A tryptophan sits in a loop of the target, a cyclophilin-like domain-containing protein from Pseudoalteromonas. Its broad indole ring offers both a surface for packing and an NH for hydrogen bonding, and it shares the site with a phenylalanine, two tyrosines and an isoleucine in another loop. Here we compare variants of a 94-residue minibinder designed against that site. Every structure and outcome below comes from computed predictions of the interface, not from measurements.

Target sequence: MHISLTIGETALTGTLLDTPAARDFYAQLPLQVSLSDFAQAEKIADLPKELSLSEAAAGCAGEPGDIAYYAPWGNLAIFYRHTAYAIGLVKLGALTGDLSALLAADGDTMCIRAQ

Starting binder: GNKTIVAKGGSENDIREAIEEQIEAEAKKQLIKAGFDIPIQVMARKDKNGKTYISAAVEPNYEKDRDRIREIVKDVVEDFGFEFRKFYAVQAPQ

Predicted structure:
């Protein structure tokens, strides 16, 4: 499954896994979300609806480029640095292309659409 | 009794990390004392008014003890003077 992400004039693309959580996320698109930076490692945004954790592992580490869901808070997370294993972190997919564009983006509103 | 957070520096990230690390360490200690040697992670966030609140995630080995584990963690969080909002428990793999 392919998605587009836009922040102001910056356009990014991503590829989602074929998992229950990723399918639930894809089904909510299009979304407009408010981004914030967390821990100098990830951009986060609240999601309006919980994702299914069926078949999900208990957690994972964040890797640069990962698009993930953090179940304890119900937020989307897009990683730009490695983070340690987090209980309840579920990978949804990954950004494709230049990760530095995420960091250079001007604005805090992100639009996410199915491709 | 009440406990105090000691941060290495004054940045928002330094303070958040100190809160998380110190509450985590105490919660893990109290869980072990109660017979639960389980992974726990604590996250501190601010609400819209700038007030810090705490949530925790655990991988319990025994789901029947979920409520006891939550209460131990809640007591630790409140002993540090924070509001405990969310408790996330992953069912252990078979």
């Amino acid at each position: 499954m392919h998605i587009s992400l836009t922040i102001g004039e910056t356009a990014l693309t991503g590829t989602l896994l074929d998992t229950p959580a990723a399918r639930d996320f894809y089904a909510q698109l299009p979304l407009q979300v408010s981004l914030s930076d967390f821990a100098q490692a990830e951009k986060i945004a609240d999601l309006p609806k919980e994702l299914s954790l069926s078949e999900a592992a208990a957690g994972c580490a964040g890797e640069p480029g990962d698009i993930a869901y953090y179940a304890p808070w119900g937020n989307l997370a897009i990683f730009y640095r490695h983070t340690a294993y987090a209980i309840g972190l579920v990978k949804l997919g990954a950004l494709t292309g230049d990760l530095s564009a995420l960091l250079a983006a001007d604005g805090d509103t992100m639009c996410i659409r199915a491709q | 009794g009440n406990k105090t957070i000691v941060a290495k520096g004054g940045s928002e990230n330094d303070i958040r990390e100190a809160i998380e690390e110190q509450i985590e360490a105490e919660a893990k200690k109290q869980l072990i004392k109660a017979g639960f040697d389980i992974p726990i992670q604590v996250m501190a966030r601010k609400d819209k008014n700038g007030k810090t609140y705490i949530s925790a995630a655990v991988e319990p080995n025994y789901e029947k003890d979920r409520d006891r584990i939550r209460e131990i963690v809640k007591d630790v969080v409140e002993d540090f003077g924070f509001e405990f909002r969310k408790f996330y428990a992953v069912q252990a793999p078979q």

In the starting model, the binder's Met43, Arg45, Tyr53 and Ser55 gather around that tryptophan, Trp73. Its Gln41, Ala57, Glu59 and Tyr88 meet the target's loop isoleucine, Ile87. Each mutant is made from the working design, meaning the best sequence so far, and is judged against it.

## Mutant 1: positions 86 and 90

Swapping the binder's Lys86 to Thr and Val90 to Leu makes its predicted binding much worse. Lys86, on strand 3, only grazes target Pro72 and Trp73, while Val90, in a loop, rests against target Ala58. The mutant cannot be placed reliably on the target, so there are no new contacts to read, and neither swap can be singled out. The starting sequence remains the working design.

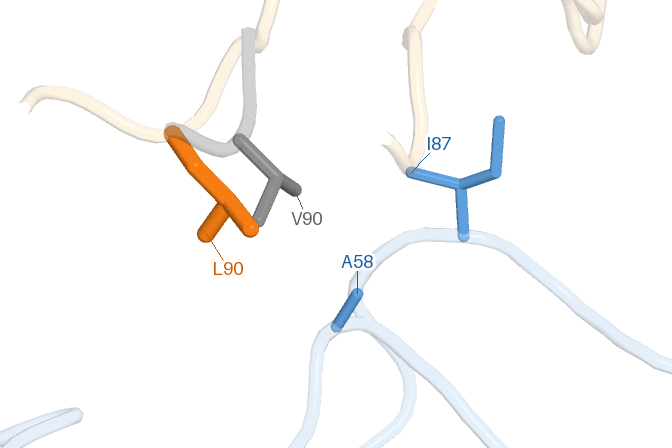
Binder Val90 to Leu is overlaid on the earlier pose, with the old side chain gray, the new one orange, and target Ala58 and Ile87 blue. Only one of the repeated predictions is pictured each time, with dashes for its possible hydrogen bonds; the text follows the consensus of the predictions, so the two can differ.

## Mutant 2: position 41

With binder Gln41 to Phe, modelled engagement of the target falls sharply. Gln41, on strand 1, hydrogen-bonds to the backbone of target Tyr85 and Ile87 and lies against Ala86 and Ile87. No dependable pose emerges for the mutant. A phenyl ring cannot make those hydrogen bonds, which is a likely reason for the loss.

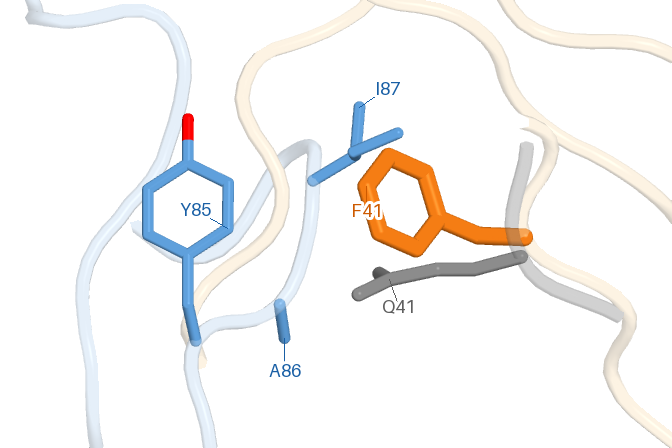
Binder Gln41 to Phe is overlaid on the earlier pose beside target Tyr85, Ala86 and Ile87.

## Mutant 3: position 43

Met43 to Phe is expected to render the binder less potent than the working design. Met43, on strand 1, touches three target aromatics: Phe38, Tyr70 and Trp73. Another ring might seem a natural partner, but the mutant's placement is uncertain. Perhaps a rigid ring cannot settle where flexible methionine can.

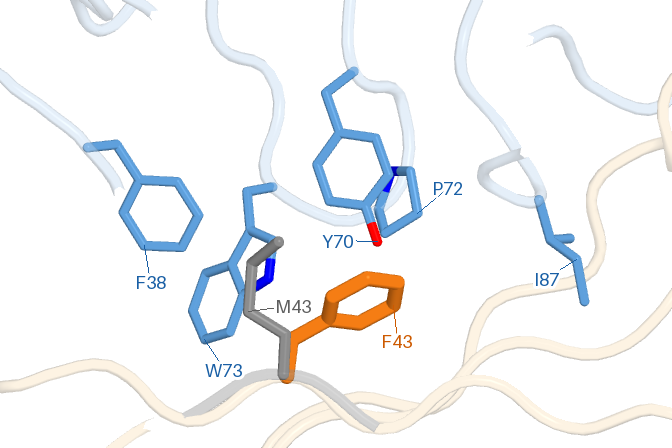
Binder Met43 to Phe is overlaid on the earlier pose among target Phe38, Tyr70, Pro72 and Trp73.

## Mutant 4: position 43

Met43 to Trp makes the binder's predicted binding far worse. Methionine's contacts with target Phe38, Tyr70 and Trp73 give way to no trustworthy arrangement. Together with the phenylalanine result, this suggests that room here is limited.

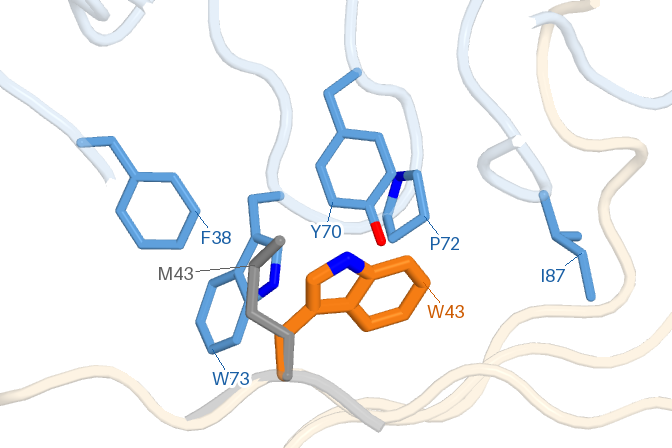
Binder Met43 to Trp is overlaid on the earlier pose among target Phe38, Tyr70, Pro72 and Trp73.

## Mutant 5: positions 57 and 90

The joint effect of binder Ala57 to Leu and Val90 to Arg is a large drop in computed engagement. Ala57, on strand 2, sets its methyl group against target Ile87, and Val90 meets target Ala58. Both small nonpolar contacts receive extra bulk, and one a charge as well. Either change could be responsible, and the model offers no reliable complex to inspect.

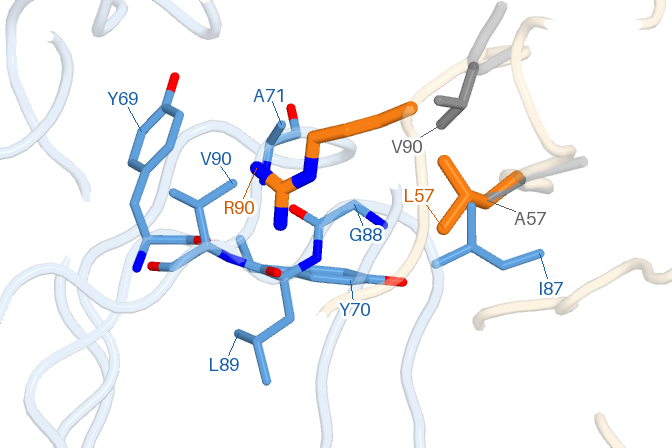
Binder Ala57 to Leu and Val90 to Arg are overlaid on the earlier pose near target Tyr70, Ala71, Ile87 and Gly88.

## Mutant 6: position 58

Val58 to Phe is predicted to leave the binder far less potent. This strand 2 valine only brushes target Ile87, and the mutant has no settled pose, so contacts do not explain the result. Neighbouring side chains on a strand point to opposite faces, so the ring may instead disturb the binder's own packing.

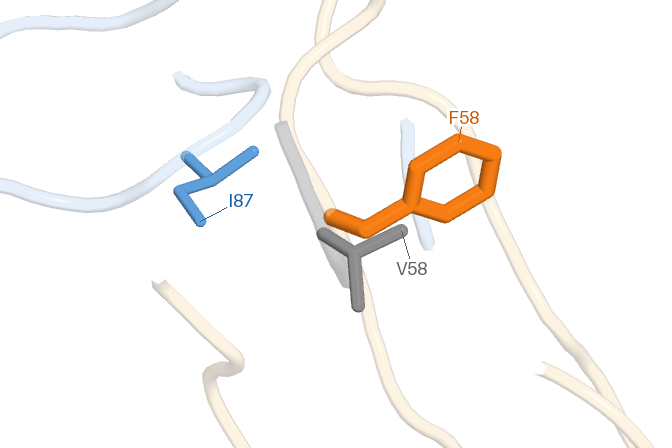
Binder Val58 to Phe is overlaid on the earlier pose near target Ile87.

## Mutant 7: position 43

Met43 to Asn makes the binder's predicted binding much better. Where methionine touches target Phe38, Tyr70 and Trp73, asparagine in this model touches only Trp73, so added contact does not explain the gain. Given the results with phenylalanine and tryptophan, a reasonable inference is that a compact, polar side chain lets the surrounding sheet sit more comfortably on the target. Asn43 enters the working design.

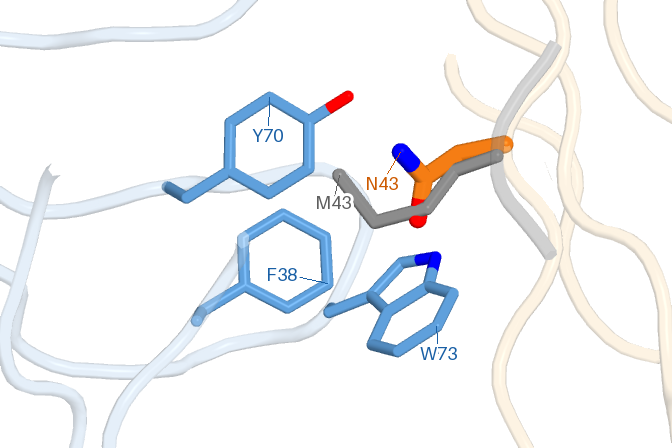
Binder Met43 to Asn is shown with target Phe38, Tyr70 and Trp73.

## Mutant 8: position 41

Modelled engagement is greatly reduced by binder Gln41 to Met. Methionine has roughly glutamine's reach but lacks the amide that bonds to the backbone of target Tyr85 and Ile87, and the mutant finds no convincing placement. As with phenylalanine, nonpolar surface seems a poor substitute for those bonds.

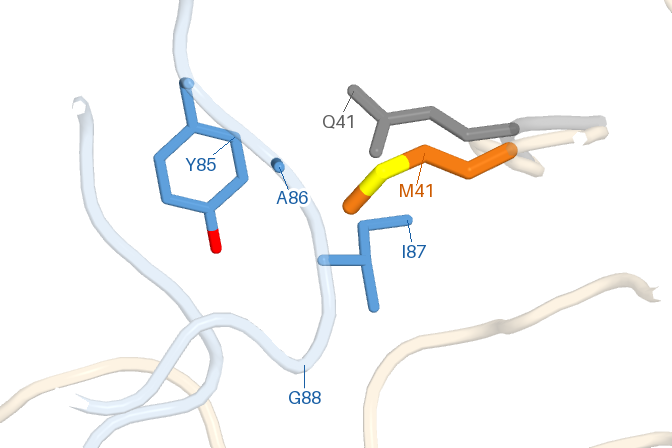
Binder Gln41 to Met is overlaid on the earlier pose beside target Tyr85, Ala86, Ile87 and Gly88.

## Mutant 9: position 59

Glu59 to Leu is expected to make the binder less potent. In the working design, this loop glutamate lies against target Ala58 and Ile87 and hydrogen-bonds to target Tyr85. Leucine keeps the packing but loses the bond. That loss may be the cost here, since leucine finds no new partner in return. Glu59 stays.

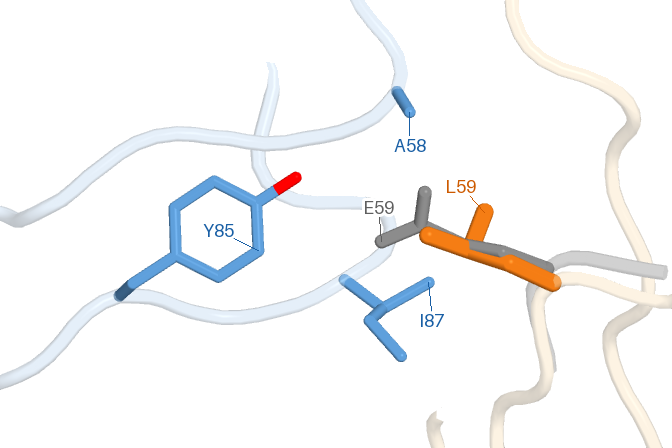
Binder Glu59 to Leu is shown with target Ala58, Tyr85 and Ile87.

## Mutant 10: position 59

Glu59 to Lys makes the binder's computed binding far worse. The swap reverses the charge and removes the carboxylate that bonds to target Tyr85. With no reliable pose, we can only infer that a long, positive side chain is poorly suited to the patch by target Ala58 and Ile87.

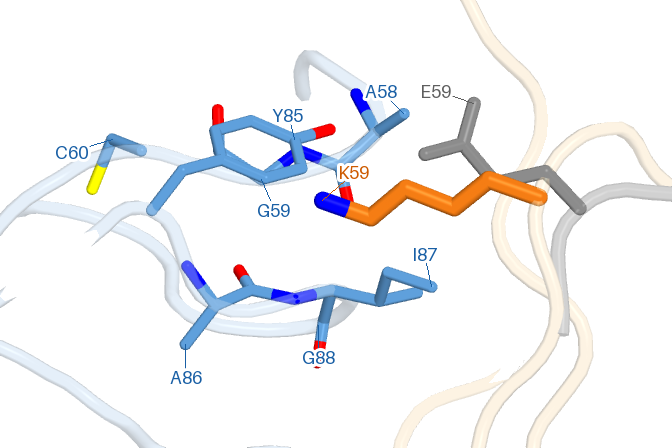
Binder Glu59 to Lys is overlaid on the earlier pose near target Ala58, Tyr85 and Ile87.

## Mutant 11: position 45

The effect of binder Arg45 to Asp is a steep fall in predicted engagement. From strand 1, Arg45 lies against target Phe38 and Trp73 and hydrogen-bonds to Asn75. Arginine's flat, positive tip generally suits aromatic rings and also donates hydrogen bonds. Short, negative aspartate probably fills neither role, although its position cannot be modelled with confidence.

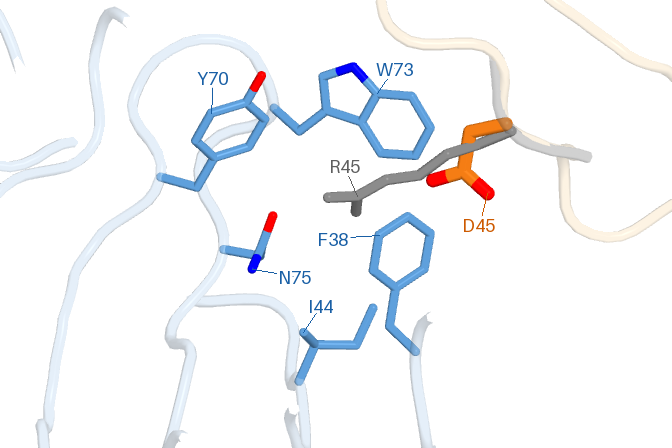
Binder Arg45 to Asp is overlaid on the earlier pose near target Phe38, Trp73 and Asn75.

## Mutant 12: position 55

Ser55 to Ala is predicted to render the binder more potent. In the working design, this strand 2 serine both touches target Trp73 and hydrogen-bonds to it, whereas alanine keeps only the packing. A hydroxyl must shed water to enter an interface, and its new bond does not always repay that cost, so a plain methyl may suit the indole better. Ala55 is carried forward with Asn43.

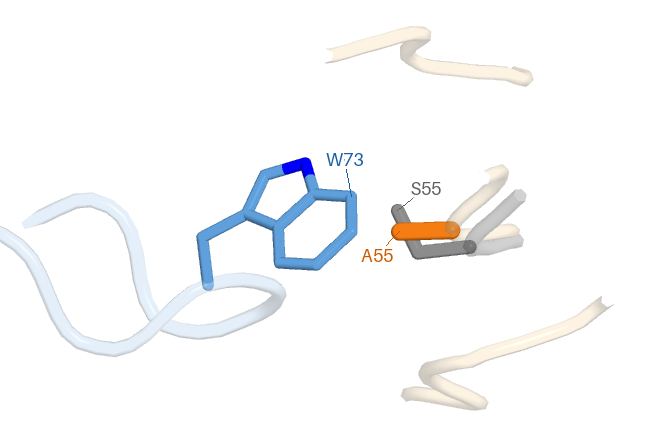
Binder Ser55 to Ala is shown with target Trp73.

## Mutant 13: position 41

Gln41 to Phe, now in a binder carrying Asn43 and Ala55, makes predicted binding much worse. Glutamine still holds the backbone of target Tyr85 and Ile87 in the working design, and phenylalanine again yields no credible complex. The gains around target Trp73 apparently cannot cover for losing this anchor.

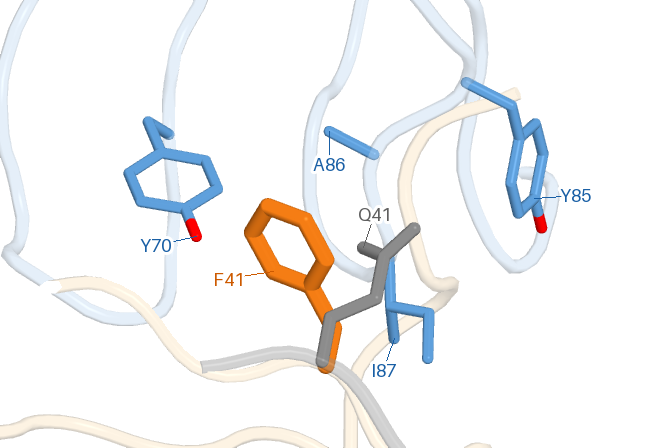
Binder Gln41 to Phe is overlaid on the earlier pose near target Tyr70, Tyr85, Ala86 and Ile87.

## Mutant 14: position 43

With binder Asn43 to Phe, computed engagement drops far below that of the working design. In the current model, Asn43 touches target Tyr70 and Trp73 and hydrogen-bonds to Trp73. Phenylalanine touches both and adds Pro72, but gives up the bond. Elsewhere, binder Glu59 gains packing against target Tyr85, while binder Arg85 and Lys86 lose theirs against Trp73. The ring seems to make its own contacts at its neighbours' expense, which is why it pays to look beyond the swapped residue.

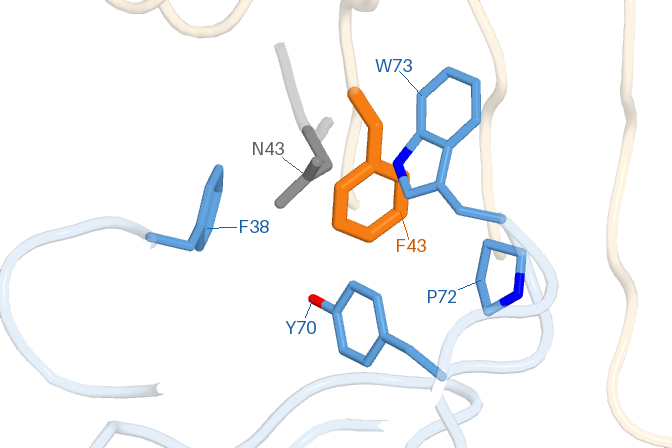
Binder Asn43 to Phe is shown with target Phe38, Tyr70, Pro72 and Trp73.

## Mutant 15: positions 86 and 88

Lys86 to Ile together with Tyr88 to Ile is expected to leave the binder far less potent. Both sit on strand 3, where Lys86 meets target Trp73 and Tyr88 spreads across target Leu53, Ala71, Pro72, Ile87 and Gly88. Isoleucine is unlikely to cover the tyrosine's footprint, but the mutant's pose is uncertain and the two swaps cannot be separated.

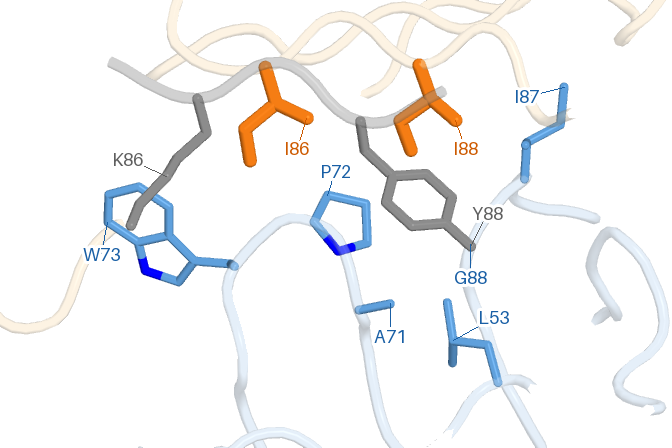
Binder Lys86 to Ile and Tyr88 to Ile are shown with target Leu53, Ala71, Pro72, Trp73, Ile87 and Gly88.

## Mutant 16: positions 41 and 45

Gln41 to Glu with Arg45 to Gln makes the binder's modelled binding much worse. Glutamate keeps glutamine's shape but cannot donate a hydrogen bond to the target backbone at Tyr85 or Ile87. Glutamine at 45 lacks the charge and reach that arginine brings to target Phe38, Trp73 and Asn75. No firm pose results, and either swap or both could be the cause.

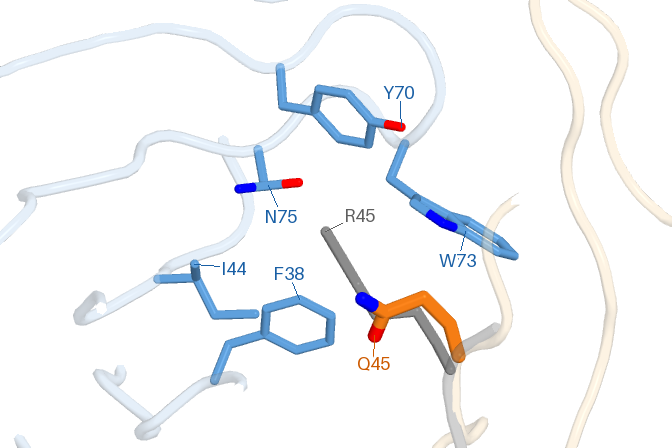
Binder Arg45 to Gln is overlaid on the earlier pose near target Phe38, Trp73 and Asn75.

## Mutant 17: positions 59 and 85

With binder Glu59 to Ile and Arg85 to Ala, predicted engagement improves. Ile59 gives up the hydrogen bond to target Tyr85 and rests against Ala58 and Ile87. In another binder loop, Ala85 touches target Trp73, as the arginine did.

Leucine at 59 reaches the same target residues yet fares worse than glutamate, so contacts alone do not explain this gain. It could reflect isoleucine's branching, the smaller residue at 85, or both. The two swaps join the working design together.

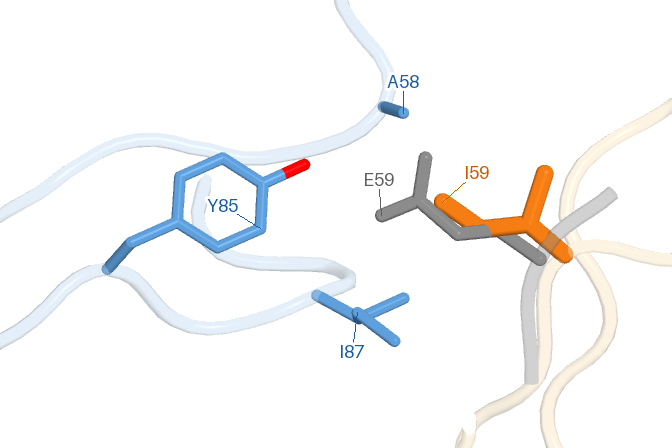
Binder Glu59 to Ile is shown with target Ala58, Tyr85 and Ile87.

## Mutant 18: positions 85 and 86

Ala85 to Ile with Lys86 to Ile is predicted to render the binder far less potent. Both positions lose contact with target Trp73: Ile85 only skims target Pro72, and Ile86 keeps just the Pro72 contact. The binder also shifts, losing the bond from Asn43 to target Trp73 and the packing of Arg45 against target Phe38 and of Ile59 against target Ala58. Two adjacent branched side chains may be hard to seat here, though their separate effects are unknown. Neither is kept.

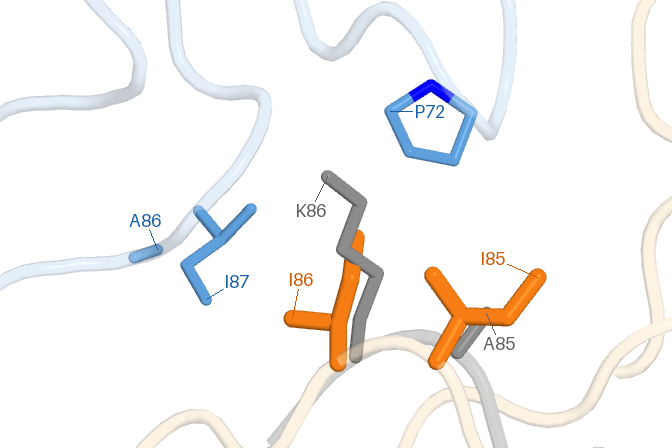
Binder Ala85 to Ile and Lys86 to Ile are shown near target Pro72, Ala86 and Ile87, with the old binder overlaid on the new pose.

## What the predictions favor

The best design of the series carries Met43 to Asn, Ser55 to Ala, Glu59 to Ile and Arg85 to Ala. It is predicted to bind far better than the start, and its interface is modelled with confidence.

Final binder: GNKTIVAKGGSENDIREAIEEQIEAEAKKQLIKAGFDIPIQVNARKDKNGKTYIAAAVIPNYEKDRDRIREIVKDVVEDFGFEFAKFYAVQAPQ

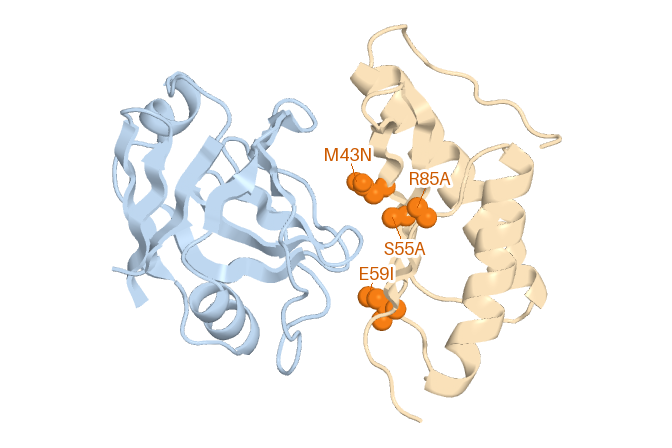
The whole final complex is shown with the target pale blue, the binder pale orange, and side chains that differ from the start as orange spheres.

Around target Trp73, the predictions favor compact binder side chains, asparagine at 43 and alanine at 55, beside a long, positive arginine at 45 that also reaches target Phe38 and Asn75. Binder Ala85 and Lys86 complete the tryptophan's surroundings, while Asn13 and Arg16 on the first helix meet target Ala39 and Phe38, respectively.

Around target Ile87, they favor a glutamine at binder position 41, whose amide bonds to the loop's backbone. The best design also keeps a broad aromatic at 88 and small nonpolar residues at 57 and 90, although these are varied only in paired swaps. At 59, glutamate outranks leucine and lysine, and isoleucine is supported only in company with Ala85.

The predictions disfavor aromatic bulk at binder positions 43 and 58, nonpolar replacements at 41, and charge reversal at 45 or 59. Every pair that puts a β-branched residue at 86 also fares poorly. Overall, the modelled target prefers a binder that leaves room for its tryptophan and keeps hydrogen bonds to the backbone of its Ile87 loop.